An arginine at the end of a helix marks this site on a BadM/Rrf2 family transcriptional regulator from the Terrabacteria group. Both chains of the binder, an antibody Fv, meet it: the heavy chain (HC) hydrogen-bonds to its backbone, and the light chain (LC) pairs with its charge. All structures and binding outcomes here are computed predictions, and none has been measured in an experiment.

Target sequence: MSYSLAYYQGIGVVILTAVKVERGIYDYVPSRQISEMLAIPLPTTVKILQTLNRAGILETKEGSKGGVRLAKHPDEITLLDVFTAIEADRPLFRMEYPSDLTGPIAQEAGRNVTLALHRSEQAMRDSLAAVTISSLYPREPQTEPDQD

Starting design: VH: QVQLVESGGGVVRPGRSLRLSCAASGFDFDIHGMNWVRQAPGKGLEWVAYISLFFPTKYYRDSVKGRFTISRDDSKNTLYLQMNSLRTEDTAVYYCARQALGTDPDKPASPGLEVWGLGTTVTVSS VL: DIVMTQSPLSLSVTPGEPASISCRSSQSVLDPDGETYLDWYLQKPGHSPQLLIYLVSNRHSGVPDRFSGSGSGTEYTLKISRVEAEDVGVYYCMQSVLPRRTFGQGTKLEIK

Backbone model:
């Protein structure tokens, strides 16, 4: 079972939103503009935006001048944050064994397979947690915030 | 009416500092990205620095990075440029410029410099 | 930094005649988001600059339709279909595809 295209699209939405606001093109990026720029159908775009908003990755503003922007700094948003928002708690591996397999060898093998696959999924999640949204697009180094 | 007014220019020797101000009126200052652009006598336009509306994010031309600091005070509708370690090549008229903001969801938007001040003159000479 | 190179650097035009100004970039000004961040500005004598064209071909509010922009890749053109006396000044292209914006060196337009 593969993960959905929505995760890849969600990453694109977060990056596009960050860039458009950082460049001052919008204060909130309209959902129609996100749909057009990423070539994602508007209903799918709206669903992704709602999902990312519920997870606290995006914030929304209603009305004719509304849209979305990042709810927090792109240094504070990881690929794991987006993954968890989009894929929720969906496991990478379905781990079901026939219940009619018995005996000490079959049960030990089943536990060992389960443990190995769980470790593999955790390694993937750890890898995603190490990647910030800000690291995925060209940015000039920023100095510490000006106290002015 | 929309207006940007720069001040704080003057004549200084190399190595000294100046602080430029840009007073904004007639629009919502806190939703616009802001820029400084300079023009040396008899020369063309040269972008200097940008500041966004949030966090904020700041960008500088290489020749001023580490010496100049752009900042804003949204409560005073004022943009600043702190210029330290001034050099003779920093001599110019300094403009502040308001960056365009997309307001029509059916049209492309860009970070164009749509509103400009009148400029303030900085002269750095020995 | 992206270098913007304008040609010609100066031109004299009889009123009513067309004018054409070229701008070449040292690398693409097409952003990964699909937008091309190339603007044109006019600085009239004794005045601050003003925005004419944004995103290659879009006229800023109040800009007459005799001004048009075109181009792709690394080559862009500003055209004035019929030059008028009020068009005198220095024209600049600018890229903002990178956070560090850069202007061309300017093209001075004169009458006659």
């Amino acid at each position: 079972m593969s993960y959905s295209l929505a995760y890849y699209q969600g990453i694109g939405v977060v990056i596009l939103t960050a860039v458009k606001v950082e460049r001052g093109i919008y204060d909130y990026v309209p959902s129609r503009q996100i749909s057009e720029m990423l070539a994602i159908p508007l209903p799918t775009t709206v669903k992704i935006l709602q999902t990312l908003n519920r997870a606290g990755i995006l914030e929304t503003k209603e009305g004719s001048k509304g849209g979305v922007r990042l709810a927090k700094h792109p240094d504070e948003i990881t690929l794991l944050d987006v993954f968890t928002a989009i894929e929720a708690d969906r496991p990478l591996f379905r781990m079901e064994y026939p219940s009619d397999l018995t005996g000490p060898i079959a049960q030990e093998a089943g536990r060992n397979v389960t443990l190995a696959l769980h470790r593999s999924e955790q390694a993937m999640r750890d890898s995603l947690a190490a990647v910030t949204i800000s690291s995925l697009y060209p940015r000039e180094p920023q100095t510490e915030p000006d106290q002015d | 009416q929309v207006q940007l007014v720069e001040s704080g220019g003057g004549v200084v020797r190399p190595g000294r500092s100046l602080r430029l101000s840009c007073a904004a009126s007639g629009f919502d200052f806190d939703i616009h990205g802001m820029n400084w652009v300079r023009q040396a006598p008899g020369k063309g336009l040269e972008w200097v620095a940008y500041i966004s509306l949030f966090f904020p994010t700041k960008y500088y031309r290489d020749s001023v990075k580490g010496r100049f600091t752009i900042s804003r005070d949204d409560s005073k509708n004022t943009l600043y440029l702190q210029m330290n370690s001034l050099r003779t090549e920093d001599t110019a008229v300094y403009y502040c410029a308001r960056q365009a903001l997309g307001t029509d969801p059916d049209k492309p938007a860009s970070p164009g410099l749509e509103v400009w001040g009148l400029g303030t003159t900085v002269t750095v000479s020995s | 930094d992206i270098v913007m190179t304008q040609s010609p650097l100066s031109l004299s035009v009889t009123p009513g005649e067309p004018a054409s100004i070229s701008c070449r970039s040292s690398q693409s000004v097409l952003d990964p988001d699909g937008e091309t961040y190339l603007d044109w500005y006019l600085q009239k004598p004794g005045h601050s600059p003003q925005l004419l064209i944004y995103l290659v071909s879009n006229r800023h509010s109040g800009v007459p339709d005799r001004f048009s922009g075109s181009g792709s890749g690394t080559e862009y053109t500003l055209k004035i279909s019929r030059v008028e006396a009020e068009d005198v000044g220095v024209y600049y292209c600018m890229q903002s595809v990178l956070p560090r914006r850069t202007f061309g060196q300017g093209t001075k337009l004169e009458i006659k």

Binder residues carry the prefix HC or LC, and target residues have none. Numbering is sequential along each chain.

## HC S110V

HC S110, in CDR-H3, only grazes I25. What happens when it becomes valine?

The mutant comes out behind in the prediction and is dropped. It has no reliable bound structure, so contacts cannot explain why.

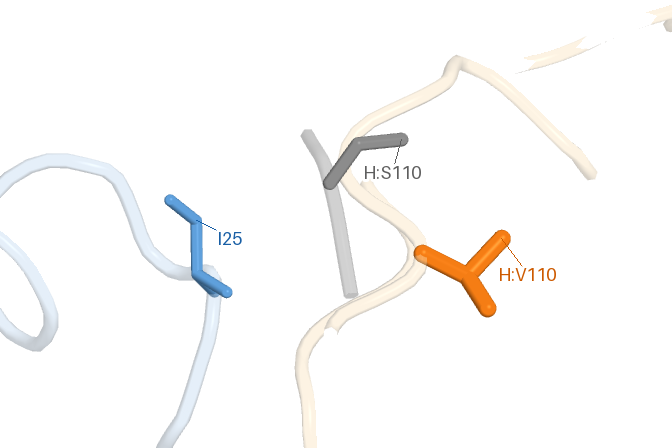
HC S110V beside I25, overlaid on the earlier pose, with the old side chain gray, the new one orange and the target blue. In every panel, a dashed line is a polar contact in that particular model; the text counts only contacts that most of the models share.

## HC A109P

HC A109, in the same loop, rests against Y26. How does proline fare there?

Predicted affinity falls, and the starting design stays. The mutant cannot be placed with confidence; possibly proline restricts the loop's backbone unfavorably.

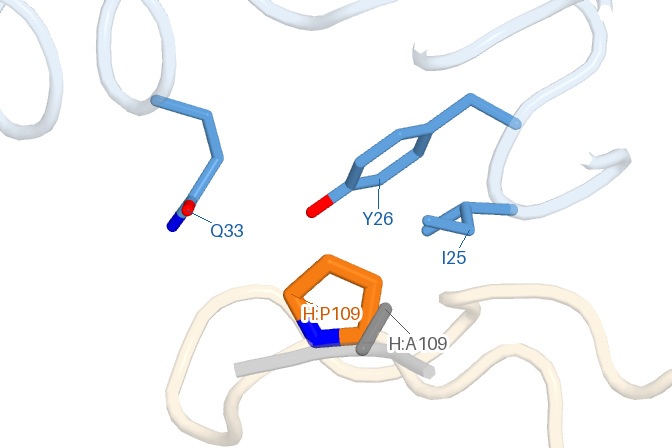
HC A109P overlaid on the earlier pose, with I25, Y26 and Q33.

## HC A109Y + LC Y37Q

HC A109 touches Y26, while LC Y37 in CDR-L1 hydrogen-bonds to K20 and lies against R23 and I25. What follows from tyrosine at the first position and glutamine at the second?

The calculation disfavors the pair, and neither is kept. No dependable pose emerges. Crowding near Y26 or loss of the LC ring could be responsible.

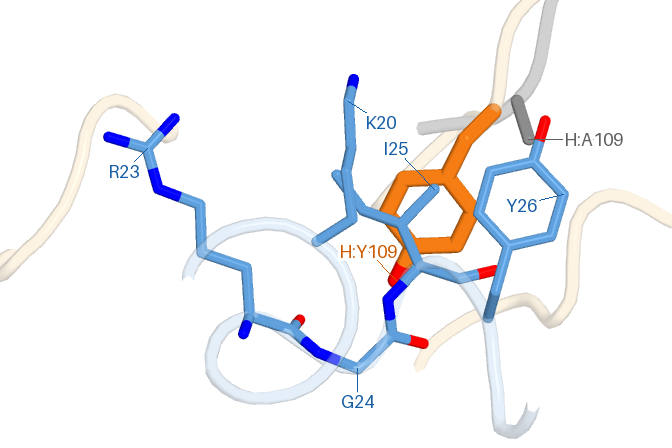
HC A109Y overlaid on the earlier pose, with K20, R23, G24, I25 and Y26.

## HC P56T

HC P56, in CDR-H2, makes no lasting contact with the target. Does a threonine there matter?

The mutant comes out ahead in the prediction and becomes the best design so far. HC T56 only brushes Q142, while the backbone of LC S96 gains a hydrogen bond to R23. With so little direct contact, the benefit may come from freeing the loop of proline's constraint.

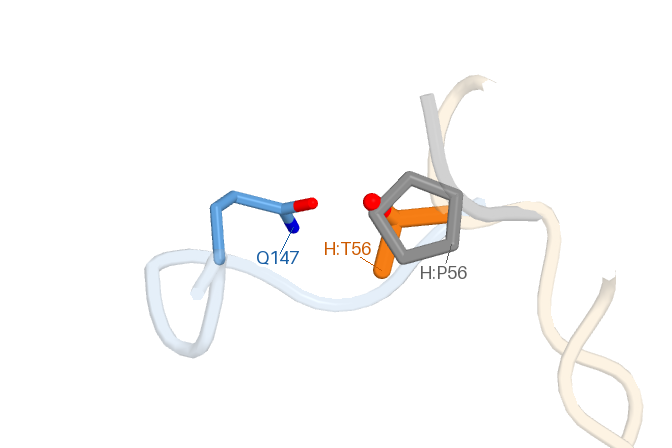
HC P56T, shown with Q147.

## HC F54H

HC F54, also in CDR-H2, leans on R69. What does histidine's smaller, more polar ring do?

Predicted affinity rises, and the mutation is carried forward. HC H54 touches both V21 and R69, and neighboring HC F55 gains contact with L70. A ring able to hydrogen-bond plausibly suits this partly polar spot better.

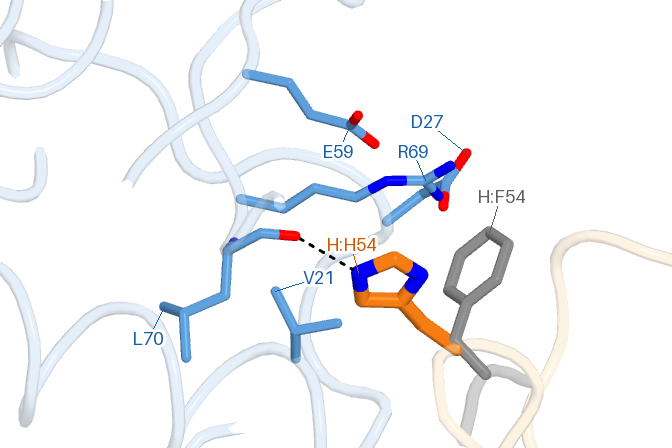
HC F54H among V21, D27, E59, R69 and L70.

## LC P32M

LC P32, in CDR-L1, has no steady partner on the target. What is the effect of methionine?

Predicted affinity is about level, so the mutation is not adopted. LC M32 finds no steady partner either. Elsewhere, HC K65 gains a salt bridge with E140, and LC Y37 loses its packing against R23.

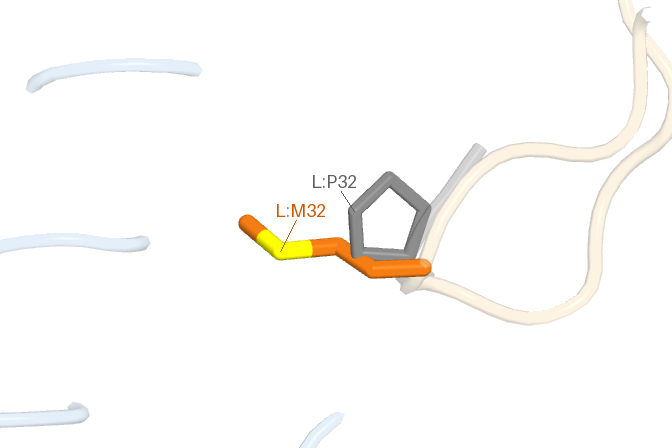
LC P32M, with no target residue near enough to draw.

## HC K58P + LC R100K

HC K58, in CDR-H2, forms a salt bridge with D146 and a backbone hydrogen bond to Q142. LC R100, in CDR-L3, lies against E140 and pairs with its charge. How do proline and lysine, respectively, compare?

This mutant falls far behind in the prediction and is discarded. LC K100 keeps the E140 contacts, but HC P58 merely skims Q142. CDR-H2 contacts shift: some appear, while HC Y50 loses its bond to E22, HC H54 leaves R69 and HC F55 leaves L70. Proline, lacking both a charge and a backbone NH, is the likelier cause, though neither mutation is tested alone.

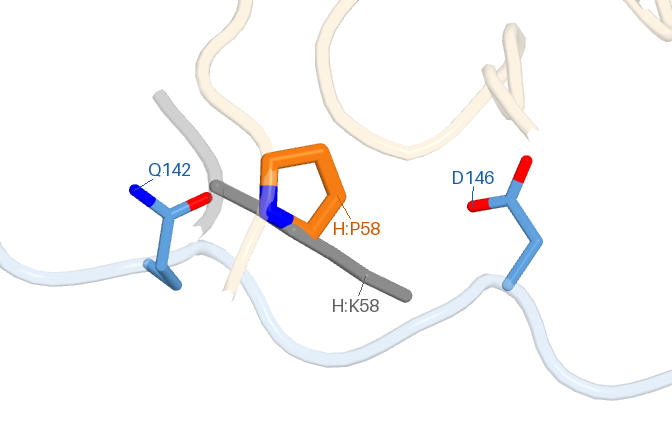
HC K58P with Q142 and D146.

## HC T57Y + LC D33F

HC T57, in CDR-H2, lightly touches E22, R139 and Q142. LC D33, in CDR-L1, sits against K20 and M37, with a salt bridge to K20. What comes of making both aromatic?

The pair is favored by the calculation and joins the best design so far. HC Y57 packs against E22 and Q142, and LC F33 settles among L16, V19, K20, M37 and L38. Covering this largely nonpolar helical patch may outweigh the lost salt bridges, which include that of LC D31 with R23. Each mutation's share is unknown.

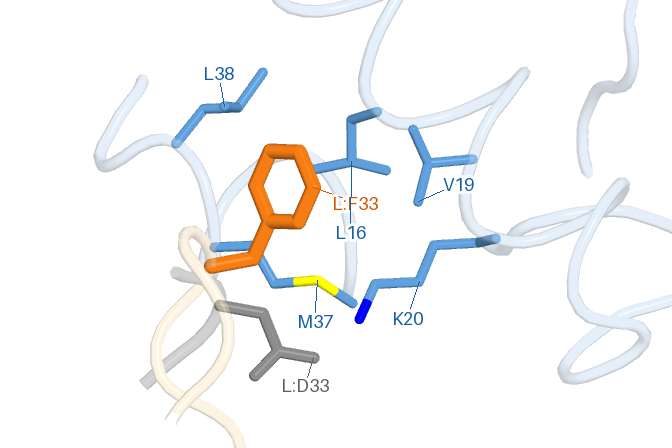
LC D33F with L16, V19, K20, M37 and L38.

## HC A109P in a new background

HC A109 still rests on Y26, but CDR-H2 and CDR-L1 have changed. How does proline do in this setting?

It is again expected to hurt, and alanine stays. This time HC P109 is seen touching I25 and Y26, while LC S96 loses its backbone bond to R23. The added contact perhaps fails to repay a strain on the loop.

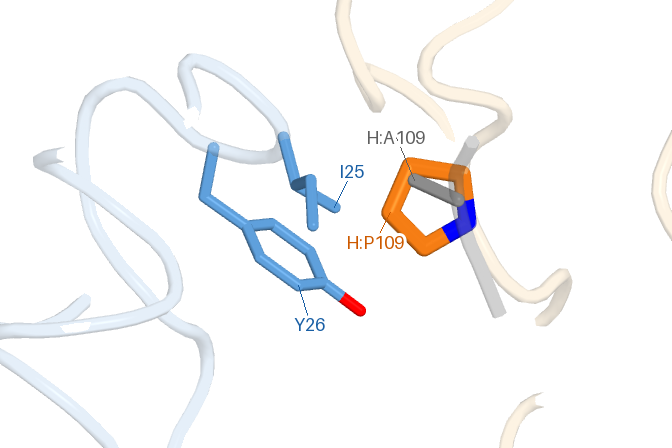
HC A109P beside I25 and Y26.

## LC L98R

LC L98, in CDR-L3, just reaches R23. What if it too is an arginine?

The calculation shows no clear preference, and leucine remains. LC R98 hydrogen-bonds to R23 through its backbone. Such a bond needs no particular side chain, which may explain the indifference.

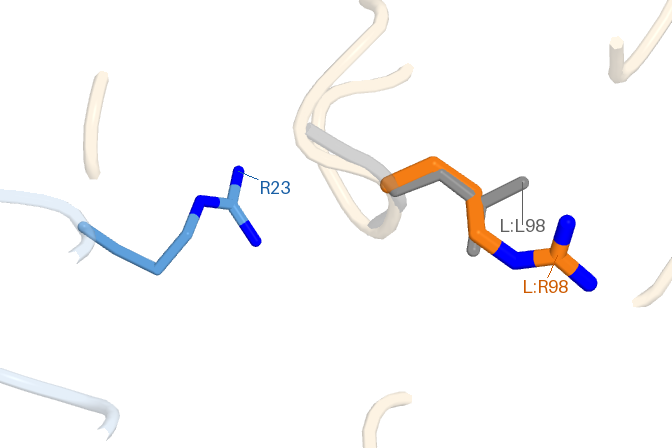
LC L98R beside R23.

## HC Y50I + LC S96K

HC Y50, in CDR-H2, hydrogen-bonds to the backbone of E22, R23 and G24, and the backbone of LC S96, in CDR-L3, bonds to R23. Where do isoleucine and lysine leave the design?

Predicted affinity falls sharply, and both are rejected. No trustworthy pose results. Isoleucine lacks tyrosine's hydroxyl and lysine brings positive charge near R23, so either or both could be at fault.

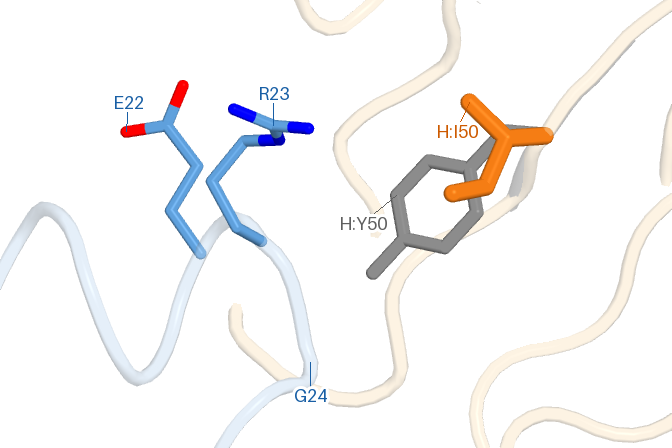
HC Y50I overlaid on the earlier pose, with E22, R23 and G24.

## HC Y57F + HC A109P

HC Y57 lies against E22 and Q142, and HC A109 against Y26. What results from removing the tyrosine's hydroxyl while replacing the alanine with proline?

The calculation disfavors the combination, leaving the best design so far unchanged. HC F57 adds contacts with H73 and P74, and HC P109 with I25, but HC P105 loses P30. The proline is disfavored on its own and could account for this, so phenylalanine's effect remains open.

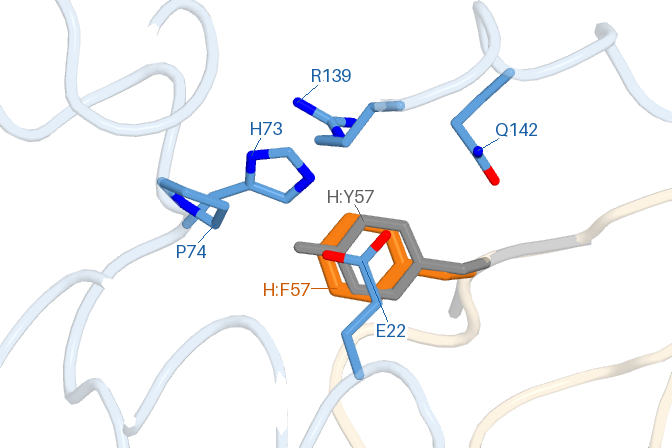
HC Y57F with E22, H73, P74, R139 and Q142.

## HC L53T + LC P32M

Neither HC L53 in CDR-H2 nor LC P32 in CDR-L1 now touches the target consistently. What do threonine and methionine do together?

They are expected to help, and both are kept. HC T53 still has no steady contact, but LC M32 meets Y137, HC Y59 gains R23, and LC P99 shifts from R23 to E140. Methionine alone makes little difference in the earlier background, so the gain may reflect the threonine, the now adjacent LC F33 helping to position the methionine, or both.

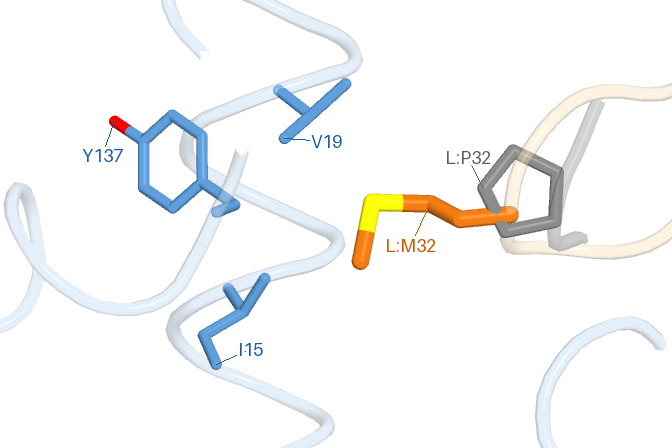
LC P32M with I15, V19 and Y137.

## HC F55H + LC V97D

HC F55, in CDR-H2, lies across K72, H73 and P74, and the backbone of LC V97, in CDR-L3, bonds to R23. How are histidine and aspartate received?

The mutant comes out far behind in the prediction and is set aside. LC D97 forms a salt bridge with R23, but HC H55 leaves its patch and only grazes P145. HC Y59 loses packing against E22 and R23, and HC Q99 its bond to G24. The new charge pair apparently cannot offset these losses, though the blame cannot be divided between the mutations.

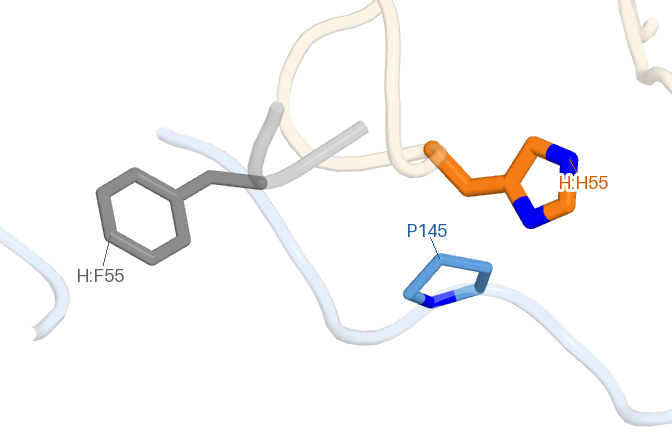
HC F55H near P145, with the earlier binder overlaid on the new pose.

## The resulting design and its site

The best design overall carries HC L53T + HC F54H + HC P56T + HC T57Y + LC P32M + LC D33F. It is far ahead of the start in the prediction, with a confidently modelled interface.

Final sequence: VH: QVQLVESGGGVVRPGRSLRLSCAASGFDFDIHGMNWVRQAPGKGLEWVAYISTHFTYKYYRDSVKGRFTISRDDSKNTLYLQMNSLRTEDTAVYYCARQALGTDPDKPASPGLEVWGLGTTVTVSS VL: DIVMTQSPLSLSVTPGEPASISCRSSQSVLDMFGETYLDWYLQKPGHSPQLLIYLVSNRHSGVPDRFSGSGSGTEYTLKISRVEAEDVGVYYCMQSVLPRRTFGQGTKLEIK

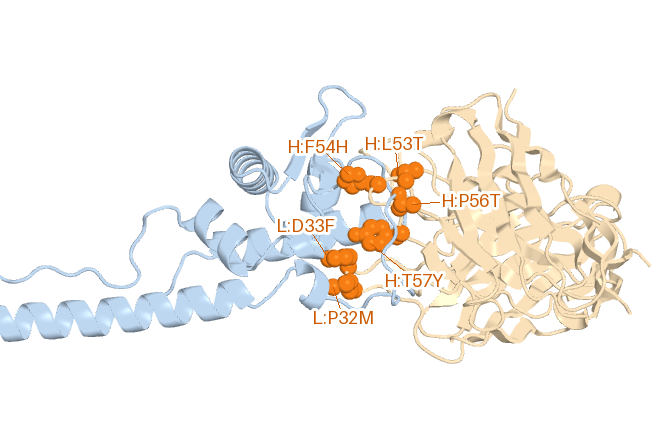
The whole final complex, with the target pale blue, the binder pale orange and side chains that differ from the start as orange spheres.

The predictions favor a binder that surrounds R23 and its neighbors with hydrogen bonds. The side chains of HC Y50 and HC Q99 reach the target's backbone, while LC S96, LC V97 and LC L98 use their own backbones. CDR-H3 covers I25 and Y26, with alanine preferred to proline at HC 109 and serine to valine at HC 110.

Around this center, the favored designs place rings: LC F33 on the nonpolar helical patch, LC Y37 by K20 and I25, HC F55 across K72 to P74, HC Y57 against E22 and Q142, and the more polar HC H54 by R69. They also keep complementary charges, with HC K58 facing D146, HC D106 facing R32, LC D31 facing K20 and LC R100 facing E140.

The calculation argues against proline at HC 56 and HC 109. On the weaker evidence of paired mutations, it also discourages proline at HC 58, replacing HC Y50, HC F55 or LC Y37, and adding charge at LC 96 or LC 97.